# A minibinder for a PTS EIIA type-2 domain

A histidine on a strand of the target lies between a hydrophobic loop and a long helix, at the site this 66-residue minibinder covers. The target is a PTS EIIA type-2 domain-containing protein from an unclassified Spirochaetota bacterium, and the sequence may be just one domain of it. All structures and outcomes here are computational predictions, not measurements, and real binding may differ.

Target sequence: MNIQLKDYLSINRVLFTSSSTKEEVMDELIKVSREDGKVENTGVFKEALLKRESIMSTGIGYGVAIPHVKLAMVKEFFITIFIHKRGVSWESLDNKPVHIILLIAGPENQQEKYLRILAKLVYVIKNPENRKKLLQYNTKYEVYSAFNVE

Starting binder: SLEEAFERLLEADPEGVEEAFERLVEEIVEGEDPELLRILRRLFVDFPESVSRKLKEAEERARRRQ

Predicted starting complex, target first:
């Protein structure tokens, strides 16, 4: 069964942000995800995200972060996409600001699916052409379409 | 190839995911892409040991080659 990122995306969960701090960006990610019906308890969700970040930052370098969490209250896998044109600190692997933030969340008991979705995100965003295009875009639709095409 | 290894992982049935992932990791080591290993290790650090330890060991092997 091939993983299709489009199954986990929504244009309602794509946003350009200018929040100054990692925590503010995480609050916005959670808010947008809640408003689209994907998160019920924002406090529990935020605590889980911060706990995951505390193990090893999800800033993978190249201006990218992939914050991610597994929680029983999340019924279906989903992705929320933020673009931060100016950049925000994420304690990244290469110590540079993050401009592309890809939140992924899903149920606790589907580790194989979670692994494959996360691997797909890495495969897509590892390509420098994809990152370059994402940073040139100015609309939610452009950003959404970049991930919705295989 | 690396691309083929990713595709096999993404197309794998649930029972075959661990094997496909192992092949992906070996392809990355053979392709001498230690940065991709560091990325994956960082992202999968809280996954079950069958995944996270495999990445940690592969990263250590790749470092010794350098």

The binder's third helix crosses the target's Ile60 and His68, while its first two helices meet the target helix running from Gln111 to Lys126. Each round makes substitutions in the parent, the best binder so far.

## Along the target's long helix

Round 1 changes leucine 9 to phenylalanine, isoleucine 39 to valine, leucine 40 to glycine and phenylalanine 47 to methionine. On the target, the original residues touch Leu115 and Arg116 (from position 9), Ile60, Tyr62 and Val122 (39), Val122 (40), and Tyr114, Leu115 and Leu118 (47). Predicted binding is greatly weakened relative to the parent. The binder's Phe9 trades Arg116 for Ala119, Val39 keeps only Ile60, Gly40 has no lasting contact and Met47 loses Leu118. Thinner hydrophobic packing is a plausible cause, though no single substitution can be blamed.

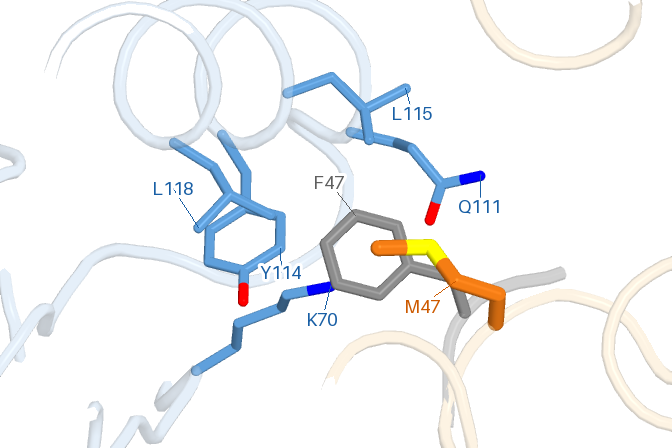
Phenylalanine 47 to methionine near the target's Tyr114, Leu115 and Leu118, with the old side chain gray, the new one orange and target residues blue. These views use one predicted model apiece and draw its polar contacts as dashes; the discussion ignores those that don't recur across predictions.

Round 2 changes leucine 10 to phenylalanine, in the first helix. The leucine rests on the target's Arg116 and Lys120, and its backbone hydrogen-bonds to Ile3 and Arg116. The variant is predicted to outperform the parent and replaces it. Phe10 keeps those backbone bonds and lies against the target's Ala119, Lys120 and Tyr123. The broad ring probably fills the space over the small alanine better, while reaching an aromatic neighbour.

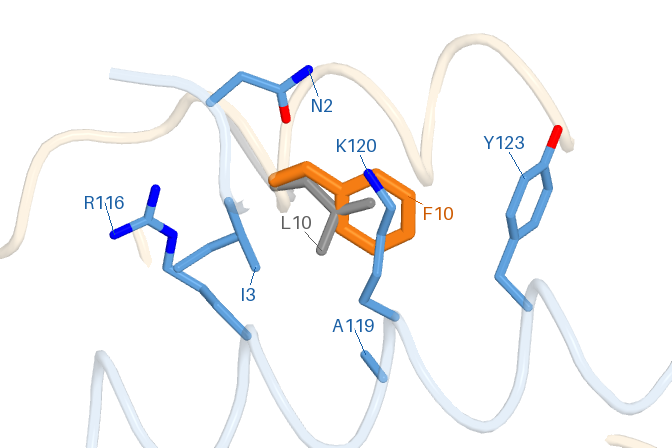
Leucine 10 to phenylalanine, with the target's Ile3, Arg116, Ala119, Lys120 and Tyr123.

Round 3 changes glutamate 3 to serine, glutamate 11 to leucine, alanine 12 to valine and valine 45 to glutamate. In the parent, Glu3 grazes the target's Tyr123, Glu11 meets Asn2, Ala12 bonds through its backbone to Arg116, and Val45 sits on Ile55 and Met56. The predicted hold on the target is far looser, and no reliable complex emerges. Placing a charge against isoleucine and methionine may be costly, but the other substitutions could contribute.

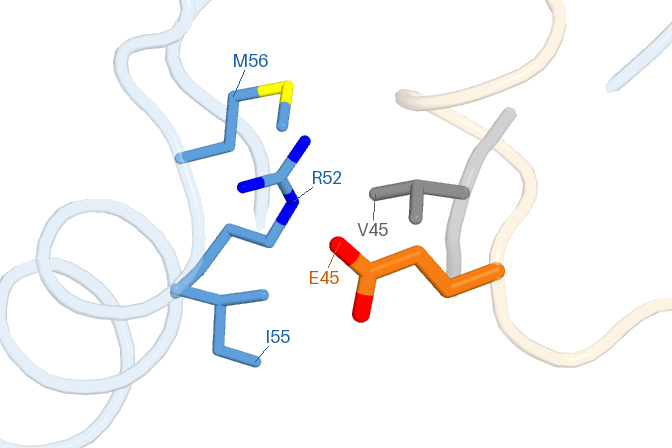
Valine 45 to glutamate, with the target's Arg52, Ile55 and Met56.

Round 4 changes valine 17 to alanine, in the second helix, where the valine lies against the target's Glu112 and Arg116. For predicted binding, this is strongly detrimental, and the binder's placement becomes uncertain. Valine's branches probably cover the nonpolar stems of those charged side chains, which alanine is too short to do.

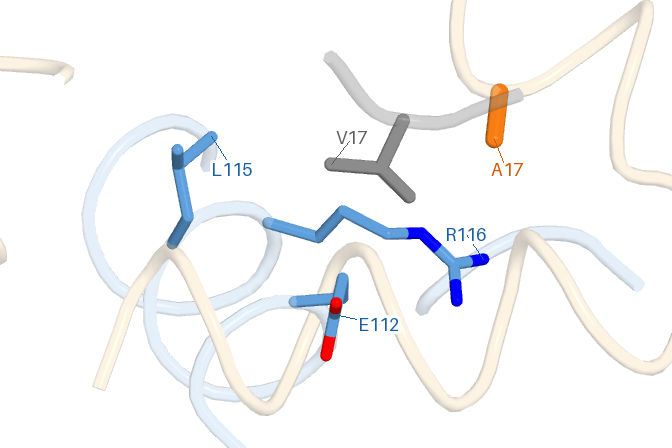
Valine 17 to alanine, overlaid on the parent's pose beside the target's Glu112, Leu115 and Arg116.

## The third helix and its neighbours

Round 5 changes phenylalanine 44 to tyrosine, on a ring that nestles against the target's Leu115 and Leu118. The variant is expected to be a much weaker binder than the parent, and it has no dependable pose. A hydroxyl among leucines needs a hydrogen-bond partner and may fail to find one in this particular sequence.

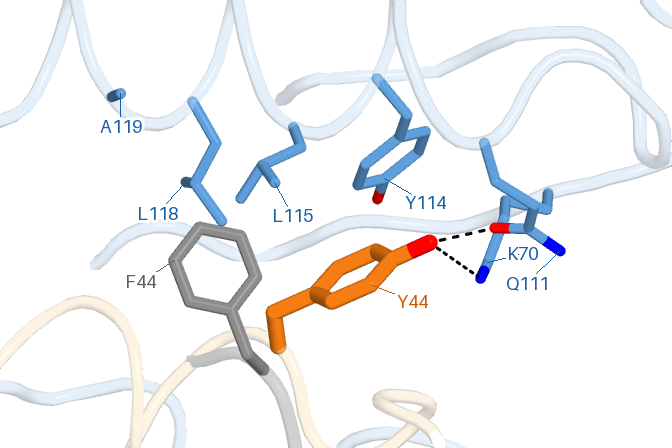
Phenylalanine 44 to tyrosine, with the target's Tyr114, Leu115, Leu118 and Ala119.

Round 6 changes glutamate 35 to aspartate. The glutamate leans on the target's Tyr62 and hydrogen-bonds to it. Predicted binding falls far below the parent's, with no convincing docked structure. The charge is unchanged, so shorter reach or aspartate's poorer fit to a helix may be responsible.

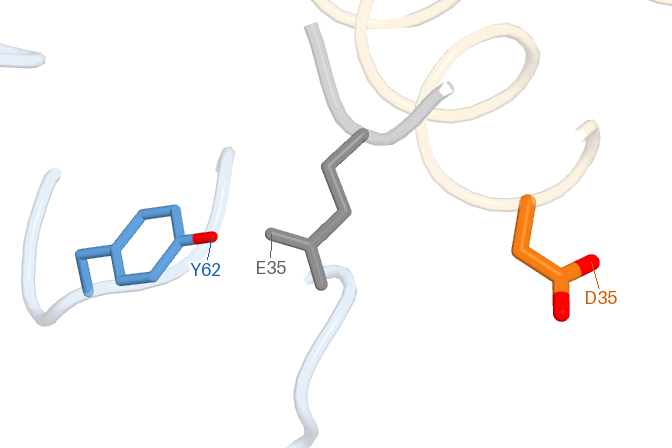
Glutamate 35 to aspartate, overlaid on the parent's pose beside the target's Tyr62.

Round 7 combines valine 17 to alanine with phenylalanine 44 to tyrosine, altering the contacts with the target's Glu112 and Arg116 and with Leu115 and Leu118. The pair is predicted to underperform the parent by a wide margin. The complex is again unresolved, so neither substitution appears to compensate for the other.

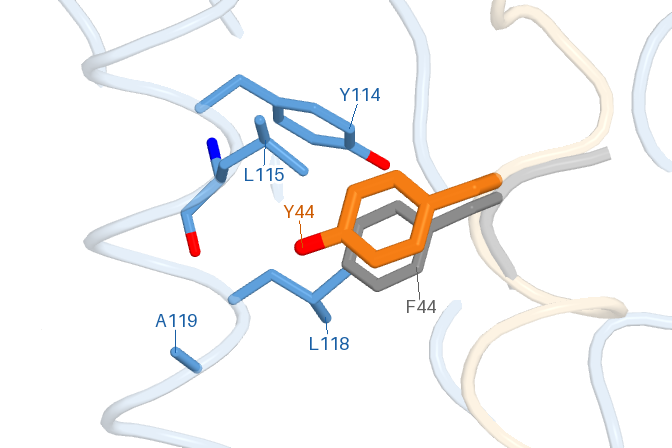
Phenylalanine 44 to tyrosine, drawn with the target's Tyr114, Leu115, Leu118 and Ala119.

Round 8 changes glutamate 18 to arginine and phenylalanine 44 to tyrosine. Glu18 has no regular partner on the target, whereas Phe44 sits on Leu115 and Leu118. The modelled hold is much looser and the pose unreliable. The tyrosine does this alone, so the charge reversal's own effect is unknown.

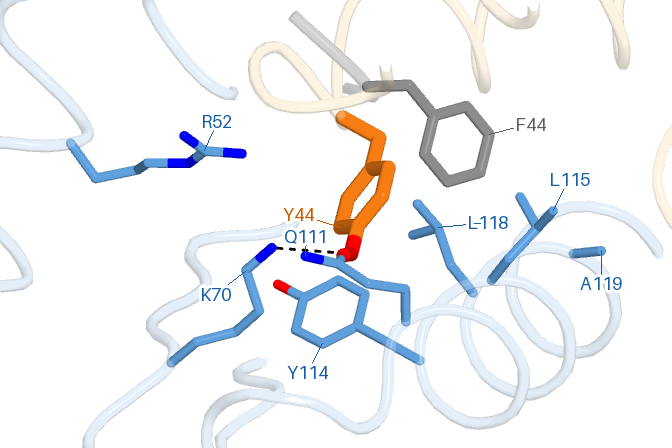
Phenylalanine 44 to tyrosine, among the target's Lys70, Tyr114, Leu115, Leu118 and Ala119.

Round 9 changes proline 14 to glutamate and phenylalanine 44 to tyrosine. The proline only brushes the target's Glu112, and the phenylalanine occupies its place on Leu115 and Leu118. The combination is predicted to be highly detrimental. Glu14 brings a like charge up to the target's Glu112, Tyr44 moves to Met56, and the binder's Leu9 loses Leu115 and Arg116. The binder appears to have shifted out of its hydrophobic seat.

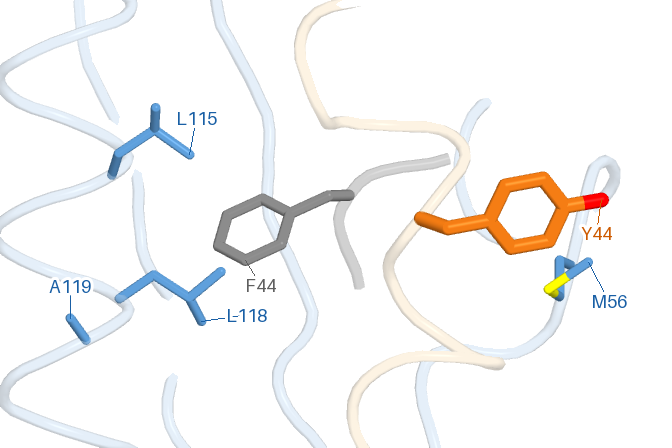
Phenylalanine 44 to tyrosine, with the target's Met56, Leu115, Leu118 and Ala119.

## Around the histidine

Round 10 changes phenylalanine 6 to tyrosine, alanine 12 to phenylalanine, valine 17 to leucine and leucine 43 to methionine. Phe6 touches the target's Tyr123, the Ala12 backbone bonds to Arg116, and Val17 meets Glu112 and Arg116. Leu43 sits against Ile60, Ile66 and Leu118, its backbone bonded to His68. The variant is a far weaker binder in the prediction, and its position is undetermined. Larger or longer side chains may crowd a close fit, though their effects cannot be separated.

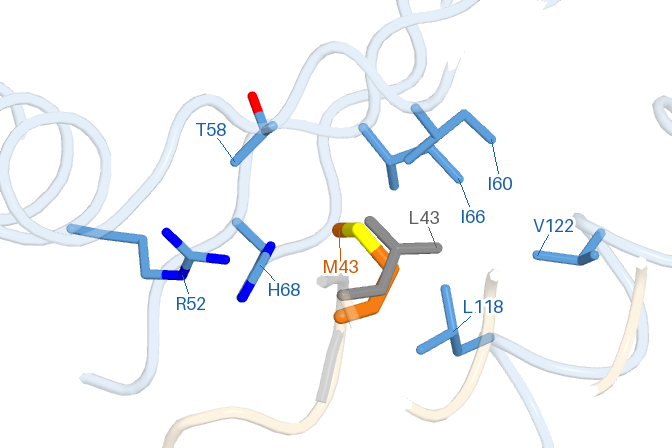
Leucine 43 to methionine, with the target's Ile60, Ile66, His68, Leu118 and Val122.

Round 11 changes valine 17 to alanine, arginine 38 to lysine, serine 52 to arginine and lysine 56 to arginine. Val17 contacts the target's Glu112 and Arg116, Arg38 rests on Leu93, and the other two make no sustained contact. Computed binding is sharply weakened, without a trustworthy pose. Ala17 is enough to cause this, so little is learned about its companions.

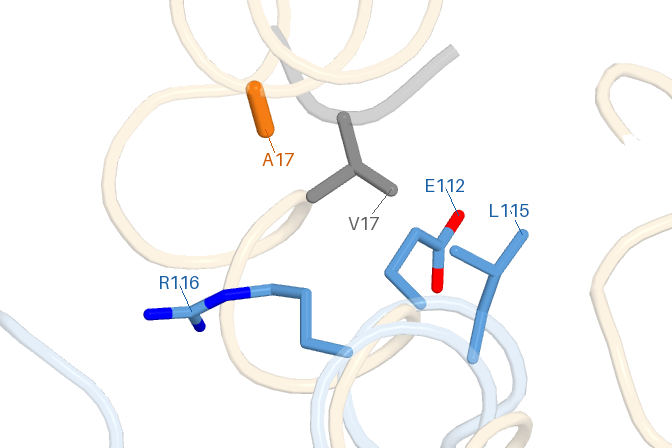
Valine 17 to alanine, superimposed on the parent's pose near the target's Glu112, Leu115 and Arg116.

Round 12 changes phenylalanine 10 to tyrosine, leucine 43 to lysine, phenylalanine 47 to methionine and valine 51 to phenylalanine. The parent residues cover the target's Ala119, Lys120 and Tyr123 (from position 10), the pocket beside His68 (43), Lys70, Tyr114, Leu115 and Leu118 (47), and Leu115 (51). The set is predicted to fall far short of the parent, and no clear binding mode appears. Burying lysine among isoleucines is a likely liability, although it is not tested alone.

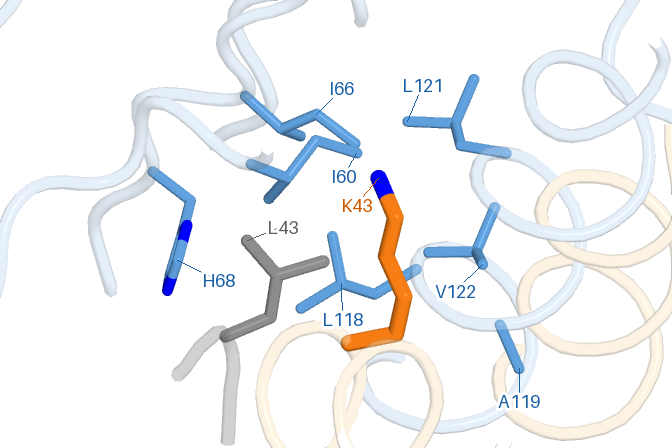
Leucine 43 to lysine, overlaid on the parent's pose among the target's Ile60, Ile66, His68 and Leu118.

Round 13 changes only leucine 43 to serine, at the residue that fills the space between the target's Ile60, Ile66 and Leu118. This leaves the predicted hold far looser. Ser43 still touches Leu118, but loses both isoleucines, and its backbone bonds to Tyr114 instead of His68. The binder's Leu9 also leaves Leu115 and Arg116, suggesting that a filled pocket helps position the whole binder.

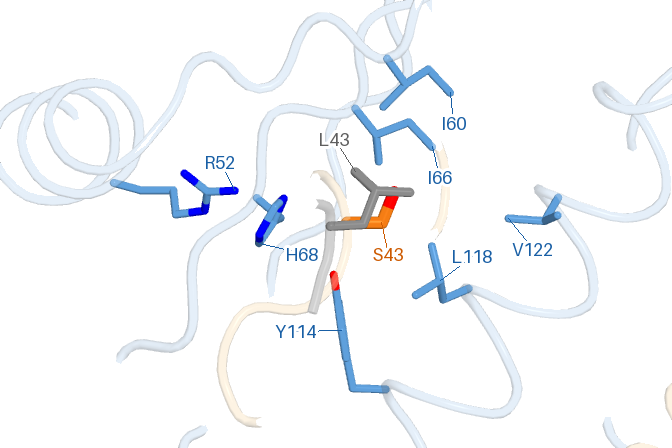
Leucine 43 to serine, with the target's Ile60, Ile66, His68, Tyr114 and Leu118.

## The rim and the leucine patch

Round 14 changes glutamate 3 to aspartate, proline 14 to glutamate, glutamate 32 to glycine and phenylalanine 44 to tyrosine. Glu3 and Pro14 lightly touch the target's Tyr123 and Glu112, respectively, Glu32 has no stable contact, and Phe44 lies on Leu115 and Leu118. For predicted binding, the set is beneficial, and it becomes the parent.

Asp3 packs against the target's Tyr123 and hydrogen-bonds to it, Glu14 sits by Glu112 despite their like charges, and Gly32 stays clear of the target. Tyr44 keeps both leucines and hydrogen-bonds to the backbone of Leu115 and Ala119, so its hydroxyl now has partners. Only Asp3 and Gly32 distinguish this design from round 9. One or both presumably allow this seating, perhaps by securing the first helix or relaxing a loop.

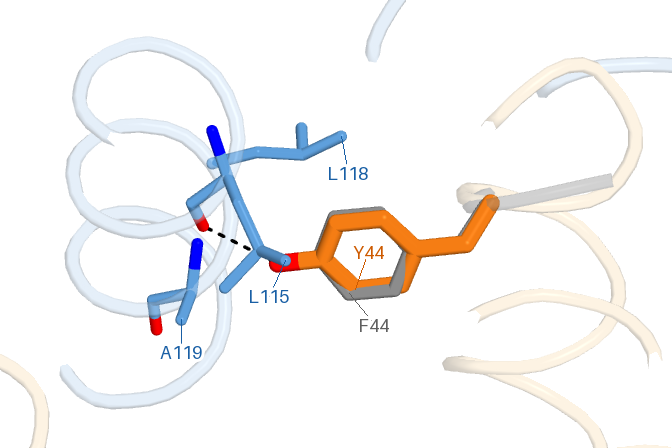
Phenylalanine 44 to tyrosine, beside the target's Leu115, Leu118 and Ala119.

Round 15 changes glutamate 7 to alanine and aspartate 46 to glutamine. Glu7 skims the target's Asn2, and Asp46 forms a salt bridge with Arg52. The variant is predicted to bind about as well as the parent, which is retained. Ala7 has no persistent contact, while Gln46 gives up the salt bridge and lies against Arg52 and Ile55. Either the ion pair contributes little or new packing offsets its loss.

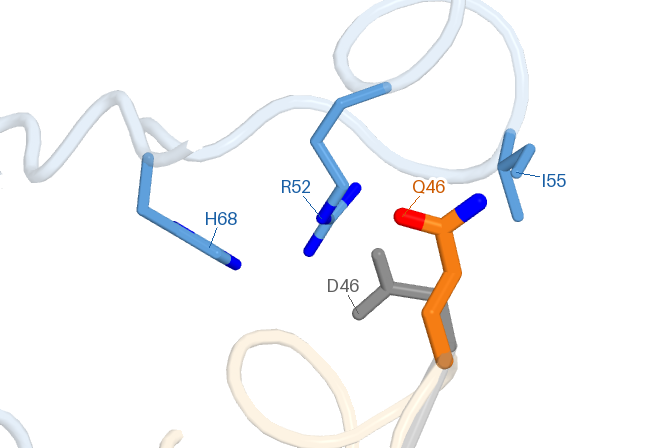
Aspartate 46 to glutamine, with the target's Arg52, Ile55 and His68.

Round 16 changes glutamate 7 to arginine and glutamate 11 to serine. Both glutamates meet the target's Asn2, Glu7 only marginally. Predicted binding is essentially unchanged, and the parent stays. Arg7 grazes Tyr123 and Ser11 still touches Asn2, so this edge seems indifferent to charge. The binder's Glu35 also loses its hydrogen bond to Tyr62, which suggests that this bond alone does not explain round 6.

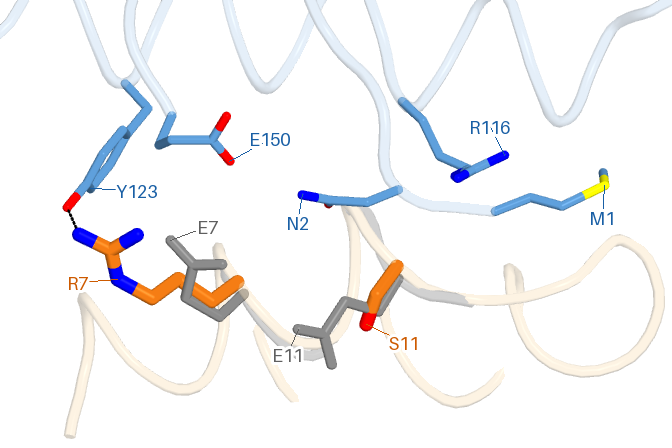
Glutamate 11 to serine and glutamate 7 to arginine, with the target's Met1, Asn2, Arg116 and Tyr123.

Round 17 changes glutamate 11 to arginine, arginine 42 to glutamate, tyrosine 44 to proline and aspartate 46 to leucine. Glu11 meets the target's Asn2, Tyr44 occupies the leucine patch and Asp46 pairs with Arg52. Arg42 stretches over Met56, Ser57 and Leu93, hydrogen-bonding to Arg52 and the Ser57 backbone. The variant is predicted to trail the parent badly, and has no credible pose. Proline may distort the third helix, and glutamate cannot donate arginine's side-chain hydrogen bonds, but neither effect is isolated.

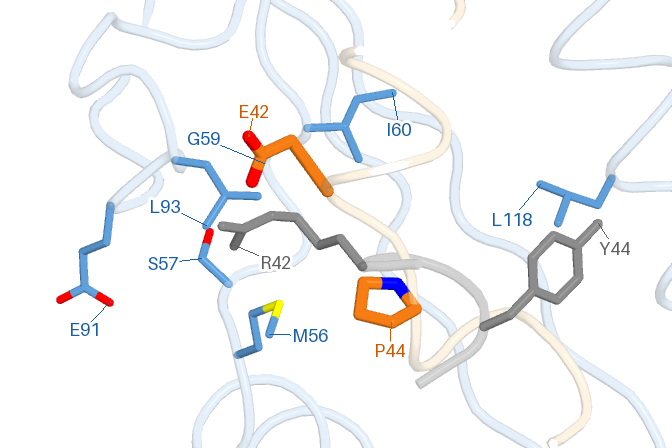
Arginine 42 to glutamate and tyrosine 44 to proline, with the target's Met56, Ser57, Glu91, Leu93 and Leu118.

Round 18 changes arginine 23 to alanine and proline 34 to isoleucine, neither of which is in regular contact with the target. The predicted hold is tighter than the parent's, and the variant is carried forward. The new residues also stay off the target, so contacts do not explain the gain. An effect on the binder's own helices is possible.

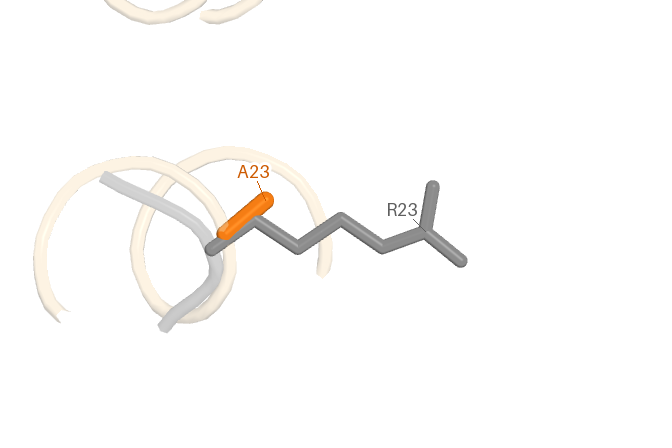
Arginine 23 to alanine, with no target residue near enough to draw.

## The whole interface

The round 18 design is the best overall, with a confidently modelled interface and predicted binding far better than the start's. It carries Asp3, Phe10, Glu14, Ala23, Gly32, Ile34 and Tyr44.

Final binder: SLDEAFERLFEADEEGVEEAFEALVEEIVEGGDIELLRILRRLYVDFPESVSRKLKEAEERARRRQ

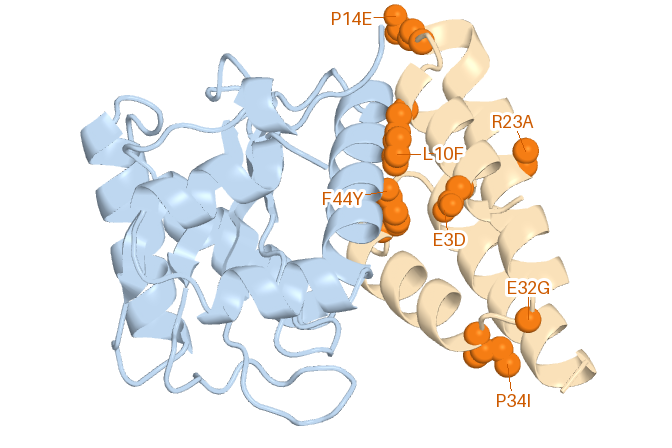
The final complex, with the target pale blue, the binder pale orange and side chains that differ from the start as orange spheres.

The predictions favor a closely fitted hydrophobic core. On the binder, that means leucine at 43 beside the target's Ile60, Ile66 and His68, valine at 17 against Glu112 and Arg116, and phenylalanine at 10 over Ala119 and Tyr123. Position 44 suits an aromatic ring on Leu115 and Leu118, with tyrosine favored only in the company of Asp3, Glu14 and Gly32. The binder's Leu9, Ile39, Leu40, Val45, Phe47 and Val51 extend this nonpolar surface, and Arg42 ties it to the target's Ser57 loop, though none is tested singly.

The rim appears more forgiving, accepting changes of charge at binder positions 7, 11 and 46, although glutamate is preferred to aspartate at 35. The predictions argue against shrinking positions 17 or 43 and, less directly, against placing charges on the hydrophobic patches or proline at 44.